# A minibinder against a DUF2147 domain-containing protein

The target is a DUF2147 domain-containing protein from Flavobacteriaceae.

Target sequence: MIQLLKIKMKVLTTLFLLMFSIVYTSAQQSLEGLWKTGKEETIIEISFSSEQLIGKIKSSNNEEAEMGKIILKDLRSEGNKWVGKIYAVKRKEWYNVEIISKEEVLELKISSGLMSKSLQWKKSK

Starting binder: QQHQSQDYESPEELLAAAEAVLAGGNPEEVEQSKQSLFDFLIGEPDDTDNPEHIKRAEYLLAMLEQQ

The predicted pose of the binder on its target:
């Protein structure tokens, strides 16, 4: 009698933990949306194009901005973050980027070797 | 207190400071200067950008990386 009850409790505990594991793996935040960078009222649109997640300039007050230019590419999910490449317009070069998505903010870390720069993009209304 | 990045300094001030560090800065000043130059170079462009400042920043960063 007691051993059968202990087995039932272990099975219930195991099923409960499995449900939590499934929930955790599905809680990753998406990057899709419109994001405000912070200079010149530039808006970046992150969306799927040909099954790849990309980011491109949607609008900007900067007259030199190239509307539709891809500035985020090769984005892939790695645990609680996204990794990929970001285009540095002044350098005309691609850099490694790590992105952590929060509900209203993207936290970006751009790096080259040991140097890094962190910045935030805010969700556009 | 006004730490964010290099947005509050002019490019001329940044470059002059980096040149002084290249000429005789200690290791902490070298690392700080490299970080400031990196922040400038990968920063979002605006109306005041000058291609000559970008070229100088690239040169100074490369030289400081050899220190």
């Amino acid at each position: 009698m007691i051993q059968l009850l202990k087995i039932k409790m272990k099975v219930l505990t195991t099923l409960f933990l499995l449900m939590f594991s499934i929930v955790y793996t599905s809680a990753q935040q998406s990057l899709e949306g419109l994001w405000k960078t912070g200079k010149e009222e530039t808006i970046i649109e992150i969306s799927f194009s040909s099954e790849q997640l990309i980011g491109k300039i949607k609008s900007s007050n900067n007259e030199e901005a190239e509307m539709g230019k891809i500035i985020l590419k090769d984005l892939r999910s790695e645990g609680n973050k996204w990794v990929g490449k970001i285009y540095a317009v002044k350098r005309k070069e691609w850099y490694n980027v790590e992105i952590i998505s929060k509900e209203e903010v993207l936290e970006l870390k751009i790096s080259s070797g040991l140097m890094s720069k962190s910045l935030q993009w805010k969700k556009s209304k | 207190q006004q730490h964010q990045s290099q947005d509050y300094e002019s490019p001329e001030e940044l470059l002059a400071a980096a040149e002084a560090v290249l000429a005789g800065g200690n290791p902490e000043e070298v690392e700080q200067s490299k970080q400031s130059l990196f922040d400038f170079l990968i920063g979002e462009p605006d109306d005041t950008d000058n291609p000559e400042h970008i070229k100088r920043a690239e040169y100074l960063l490369a030289m400081l990386e050899q220190q």

All structures here are computed, and every effect on binding comes from assessing a predicted interface, not from measurement.

## Helix 2 and the adjoining loop

The first mutant combines F38→L and F40→W in the binder's second helix. F38 lies against target Y95, S111, S112 and M115 through K117, while F40 hydrogen-bonds through its backbone to target K90. The pair is predicted to improve binding, and this mutant becomes the parent. L38 rests on target R91 and M115, W40 keeps the backbone bond, and binder D39 gains a salt bridge to target K117. This comparison alone cannot separate the two substitutions.

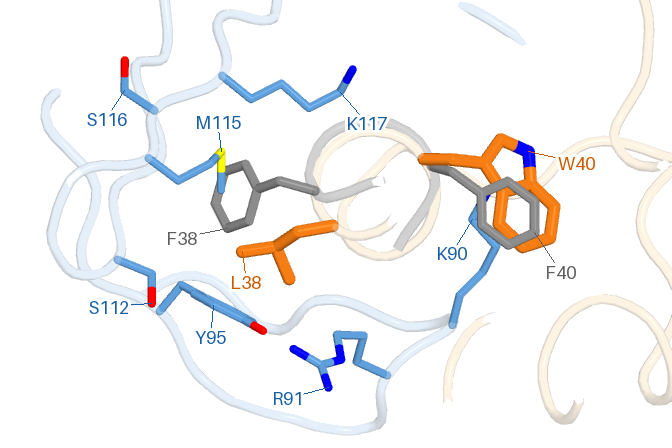
F38→L and F40→W near target K90, R91, Y95 and M115, with old side chains gray, new ones orange and target residues blue. The close-ups each come from a single predicted structure, whose polar contacts are dashed; the text follows the consensus of the predictions, so the two can differ.

L38→F puts the ring back in place of the leucine that touches target R91 and M115. As far as predicted binding goes, it is neutral, and L38 stays. The phenylalanine meets target S112, M115 and S116, and the D39 salt bridge disappears. Since either residue serves here, W40 probably supplied the earlier gain, though its unchanged backbone bond does not explain why.

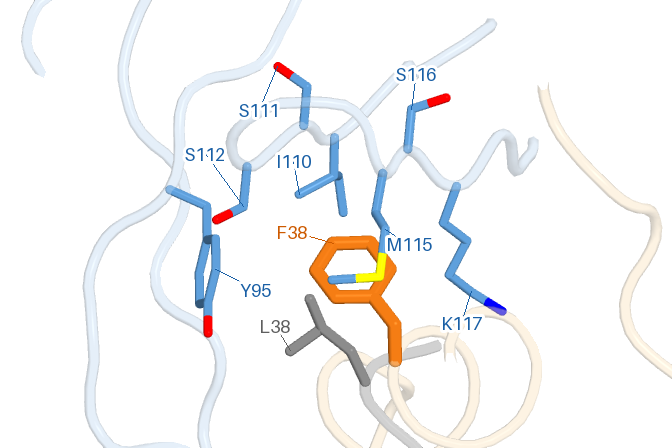
L38→F beside target S112, M115 and S116.

Next come W40→Q and D46→N. W40 bonds to target K90, and D46, in the following loop, makes a backbone hydrogen bond to target E40 despite their like charges. With these substitutions, modelled binding weakens. The binder shifts, Q40 retains the backbone bond, and N46 hydrogen-bonds to target T42, S60 and N62. Removing a charge repulsion ought to help, so I suspect the loss of tryptophan, but neither change is tested alone.

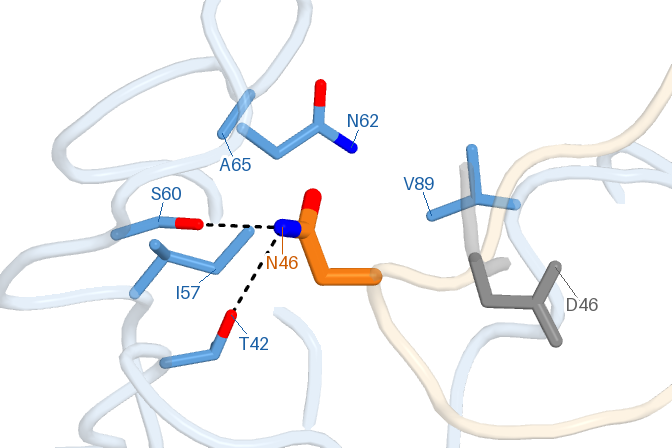
D46→N near target T42, S60 and N62, with the old binder laid onto the new pose.

L38→W and I42→D replace the leucine on target R91 and M115 and an isoleucine nestled against target R91, Y95, I110 and K117. With both in place, predicted binding is far weaker than for the parent. No reliable pose emerges, so there are no new contacts to read. Putting a carboxylate against a largely hydrophobic patch is a plausible cause, although the bulky tryptophan may contribute.

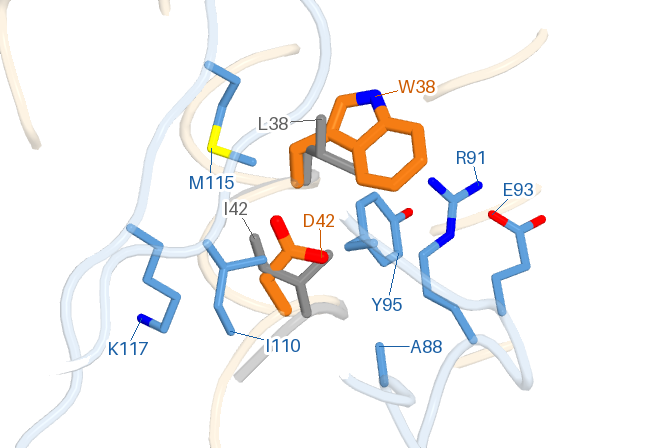
L38→W and I42→D near target R91, Y95, I110 and M115, with the mutant laid onto the parent's pose.

L38→M and L41→S change two leucines that both lean on target R91, with L38 also reaching M115. The binder is expected to bind less tightly. M38 keeps only M115, and although S41 still touches R91, that arginine loses its contact with binder I42 and its salt bridge to binder E58. The leucines may together hold its long side chain in position.

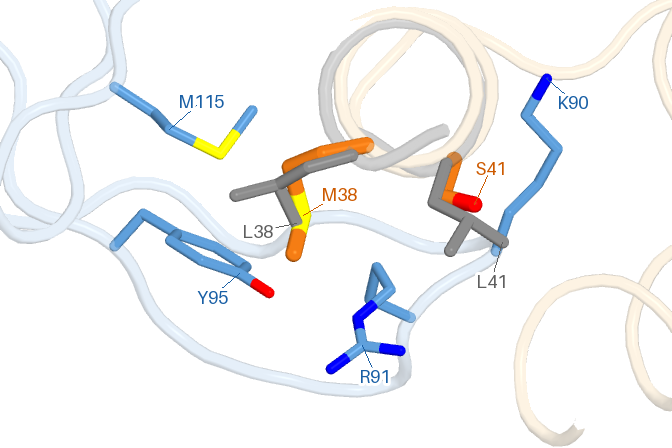
L38→M and L41→S beside target R91 and M115.

## The loop and its neighbors

D49→G removes a loop aspartate that forms a salt bridge with target K90. With glycine in place, predicted binding rises, and this mutant is the new parent. G49 only grazes K90, but the pose shifts: W40 now lies against that lysine, and binder P45 leaves target V89 for I71 and W121. Glycine's backbone freedom may let the loop settle into a fit worth more than the salt bridge.

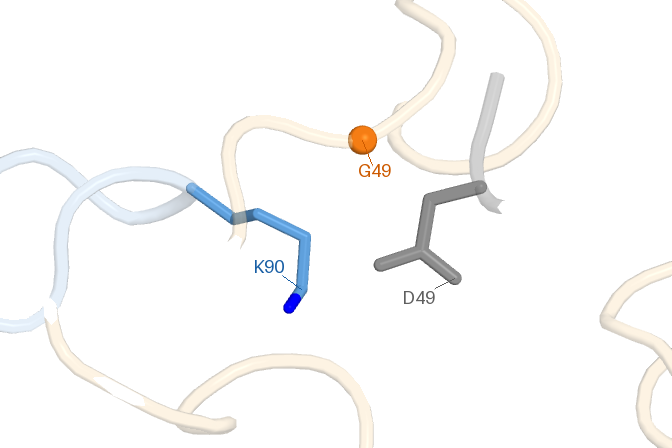
D49→G beside target K90.

In the mutant with D39→E and P45→N, the outgoing aspartate makes a salt bridge and a backbone hydrogen bond to target K117, and the proline sits against target I71, I86 and W121. The pair greatly weakens computed binding. E39 keeps the backbone bond but not the salt bridge, while N45 touches I86 and bonds to the backbone of target Y87, abandoning I71 and W121. Either the longer acid or the loss of a rigid, nonpolar ring could be responsible.

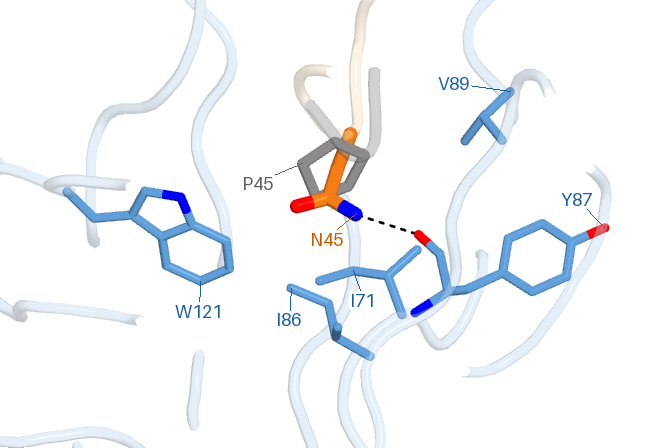
P45→N among target I71, I86, Y87 and W121.

E44→S shortens a binder glutamate that hydrogen-bonds to target W121 and the G38 backbone and lies against L119. For predicted binding, the substitution is neutral, so the parent is unchanged. Serine keeps only the L119 contact, and binder D46 picks up a hydrogen bond to target T37. The glutamate's bonds may do little more than repay the cost of shedding water.

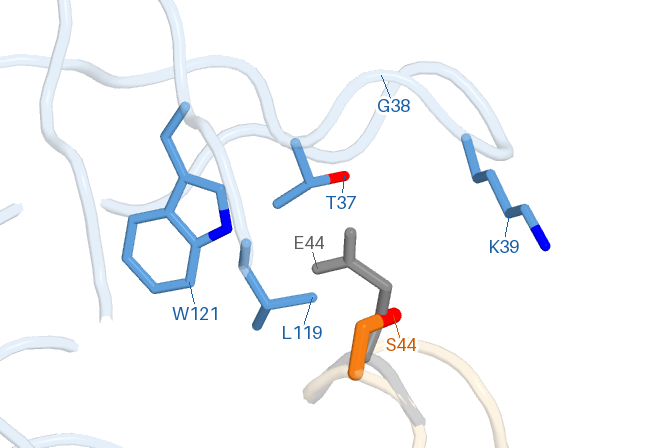
E44→S near target G38, L119 and W121.

L41→G and E44→M remove the leucine on target R91 along with that glutamate's bonds to target G38 and W121. With these two, modelled binding weakens sharply. The binder moves, G41 makes only glancing contacts, M44 rests on target L119, and L38 leaves target M115. Glycine both strips away packing and tends to destabilize a helix, making it a likely culprit, though methionine is not cleared.

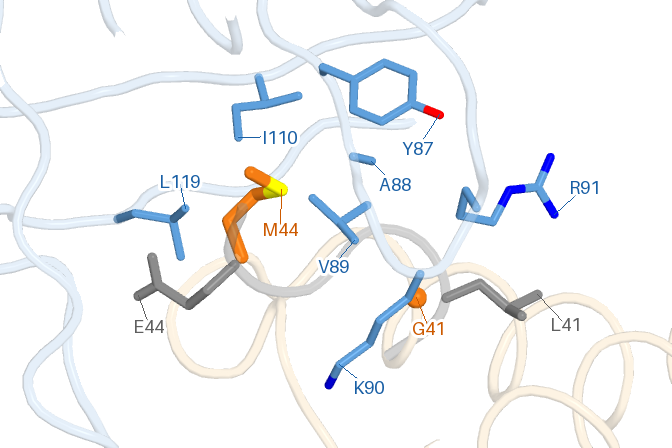
L41→G and E44→M near target A88, K90, R91 and L119.

## The binder's N-terminal half

Q2→H and S33→A alter binder residues with no consistent target contact. With them in place, predicted binding is about the same as for the parent, and neither is kept. H2 just brushes target S116 and A33 makes no lasting contact, as suits positions outside the main interface.

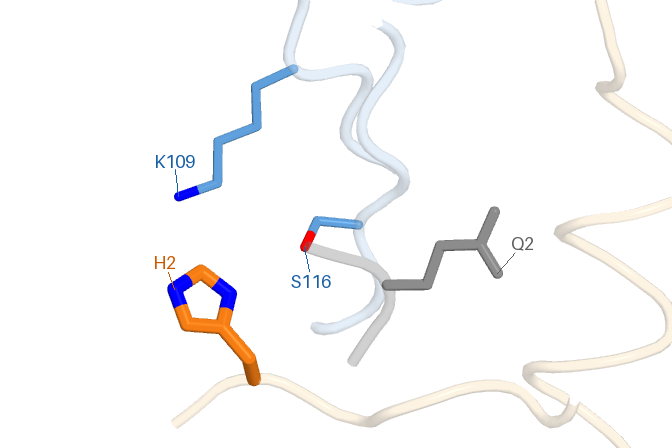
Q2→H near target K109 and S116, with the old binder laid onto the new pose.

## Where helix 2 meets the loop

E44→A trims the glutamate touching target G38, L119 and W121 to a methyl group. The binder is expected to bind just as tightly, and the parent keeps E44. Alanine makes no persistent contact, so even the packing against L119 seems dispensable.

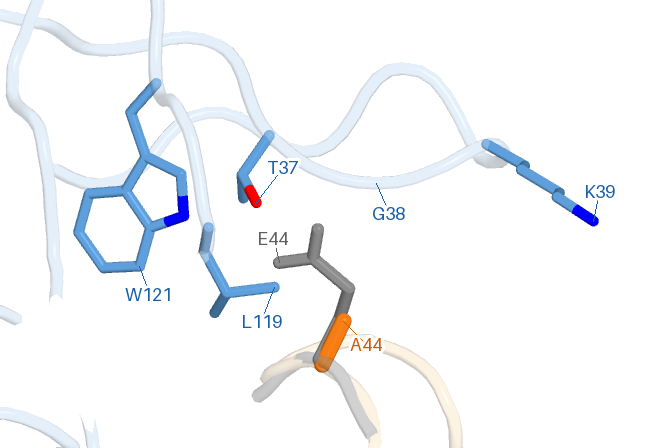
E44→A near target G38, L119 and W121.

D47→Q neutralizes the binder aspartate that pairs with target K90 in the parent. With glutamine in place, computed binding stays level, and it is not adopted. Q47 hydrogen-bonds to K90 through its backbone instead. Either this compensates or the salt bridge was worth little.

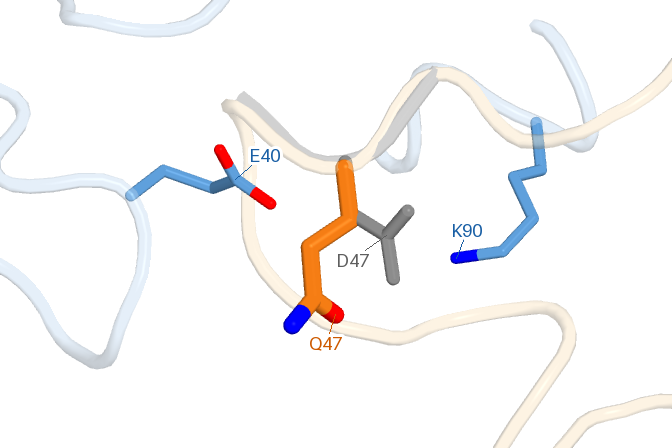
D47→Q near target E40 and K90.

G43→I and E44→M replace a glycine in light contact with target K90, K117 and L119, and the glutamate bonded to target G38 and W121. Together they are predicted to weaken binding greatly. I43 makes a backbone bond to K90 and presses on K117, which loses its contact with binder I42 and its backbone bond from D39. M44 hardly reaches L119. A branched residue may not fit where the helix turns into the loop, but methionine again confounds the reading.

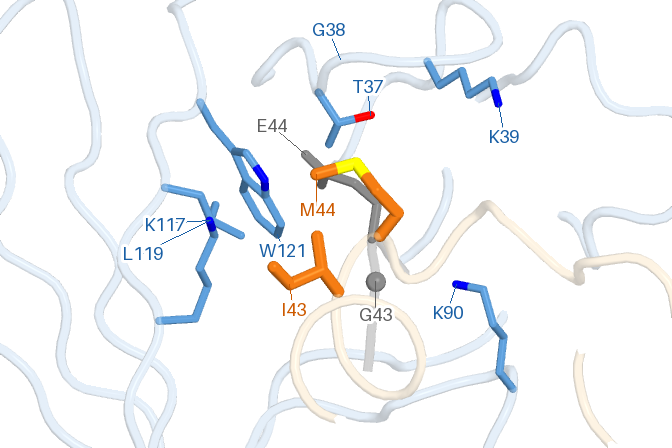
G43→I and E44→M near target K90, K117, L119 and W121.

I42→F enlarges the side chain seated against target Y95, I110, M115 and K117. As far as modelled binding goes, it is detrimental. The ring keeps those partners and adds target I86 and A88, yet binder L38 loses target R91, and the hydrogen bonds from E44 to target W121 and T48 to target N62 disappear. The extra bulk probably pushes neighboring parts of the binder out of position.

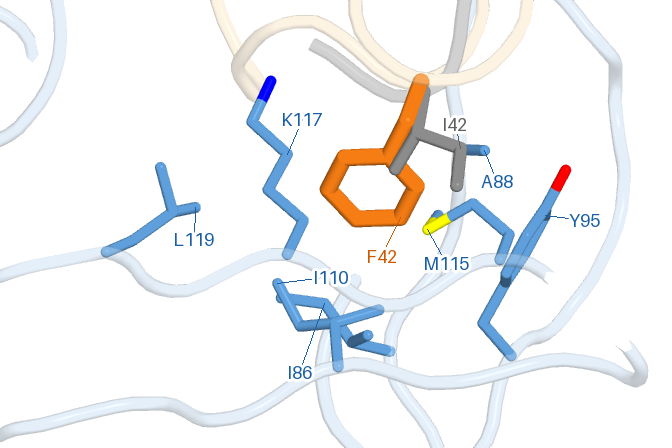
I42→F among target I86, A88, Y95, I110, M115 and K117.

E44→V puts a branched hydrophobe in place of the glutamate contacting target G38, L119 and W121. With it, predicted binding weakens. Valine still touches L119, but binder D39 loses its backbone bond to target K117. Serine and alanine gave up the glutamate's hydrogen bonds without penalty, so the likelier problem is that branching near the backbone constrains the loop.

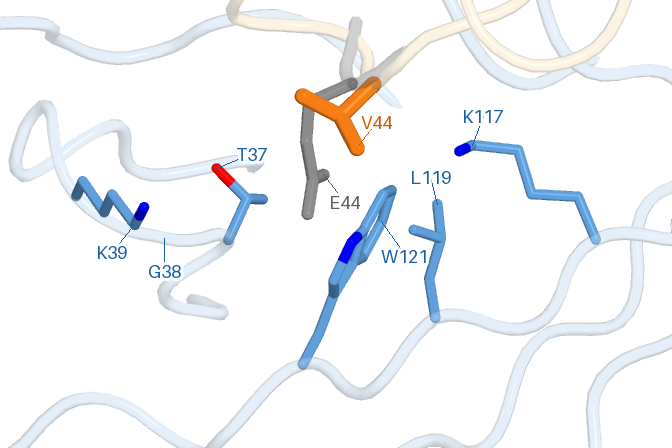
E44→V near target G38, K117, L119 and W121.

I42→W and D46→V replace the isoleucine on target Y95, I110, M115 and K117, and an aspartate now hydrogen-bonded to target T42 and N62. With both in place, computed binding is weaker than for the parent. The pose shifts, W42 meets target R91, Y95 and M115 but not I110, and V46 lies against target T37, T42, I44, I71 and W121. Binder L38 loses both its partners. An oversized residue at 42 would agree with the phenylalanine result, though the lost D46 bonds may also matter.

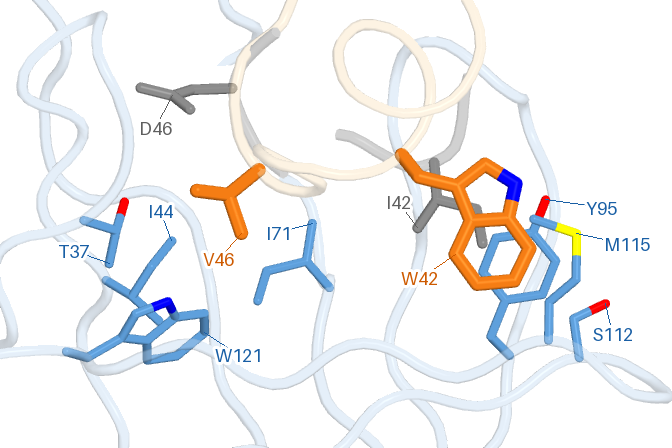
I42→W and D46→V near target T37, I44, I71, Y95, M115 and W121.

## The whole interface

The best design carries F38→L, F40→W and D49→G. It is predicted to bind far better than the starting binder, with a confidently modelled interface.

Final binder: QQHQSQDYESPEELLAAAEAVLAGGNPEEVEQSKQSLLDWLIGEPDDTGNPEHIKRAEYLLAMLEQQ

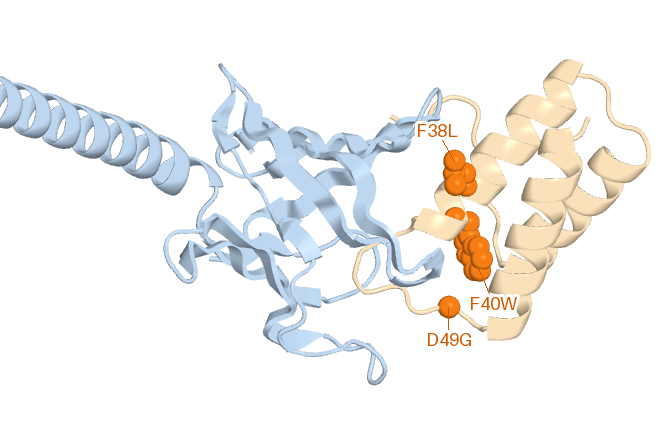
The final complex, with the target pale blue, the binder pale orange and side chains that differ from the start as orange spheres.

The predictions favor a helix that presents moderately sized hydrophobes: isoleucine at binder position 42 against target Y95, I110 and M115, leucine at 41 against R91, and leucine or phenylalanine at 38. Tryptophan appears to suit position 40, beside target K90. Binder D39 and E58 pair with target K117 and R91, although their individual worth is untested.

In the loop, the favored arrangement has glycine at 49, P45 against target I71, I86 and W121, and D46 and T48 bonded near target N62. Position 44 accepts glutamate, serine or alanine, and 47 does not need its charge.

The predictions argue against phenylalanine at 42 and valine at 44. Less certainly, since these come only in pairs, they disfavor aspartate or tryptophan at 42, shrinking L41, methionine at 44, and replacing G43 or P45. Overall, they favor a well-seated helix and loop over extra bulk or any single salt bridge.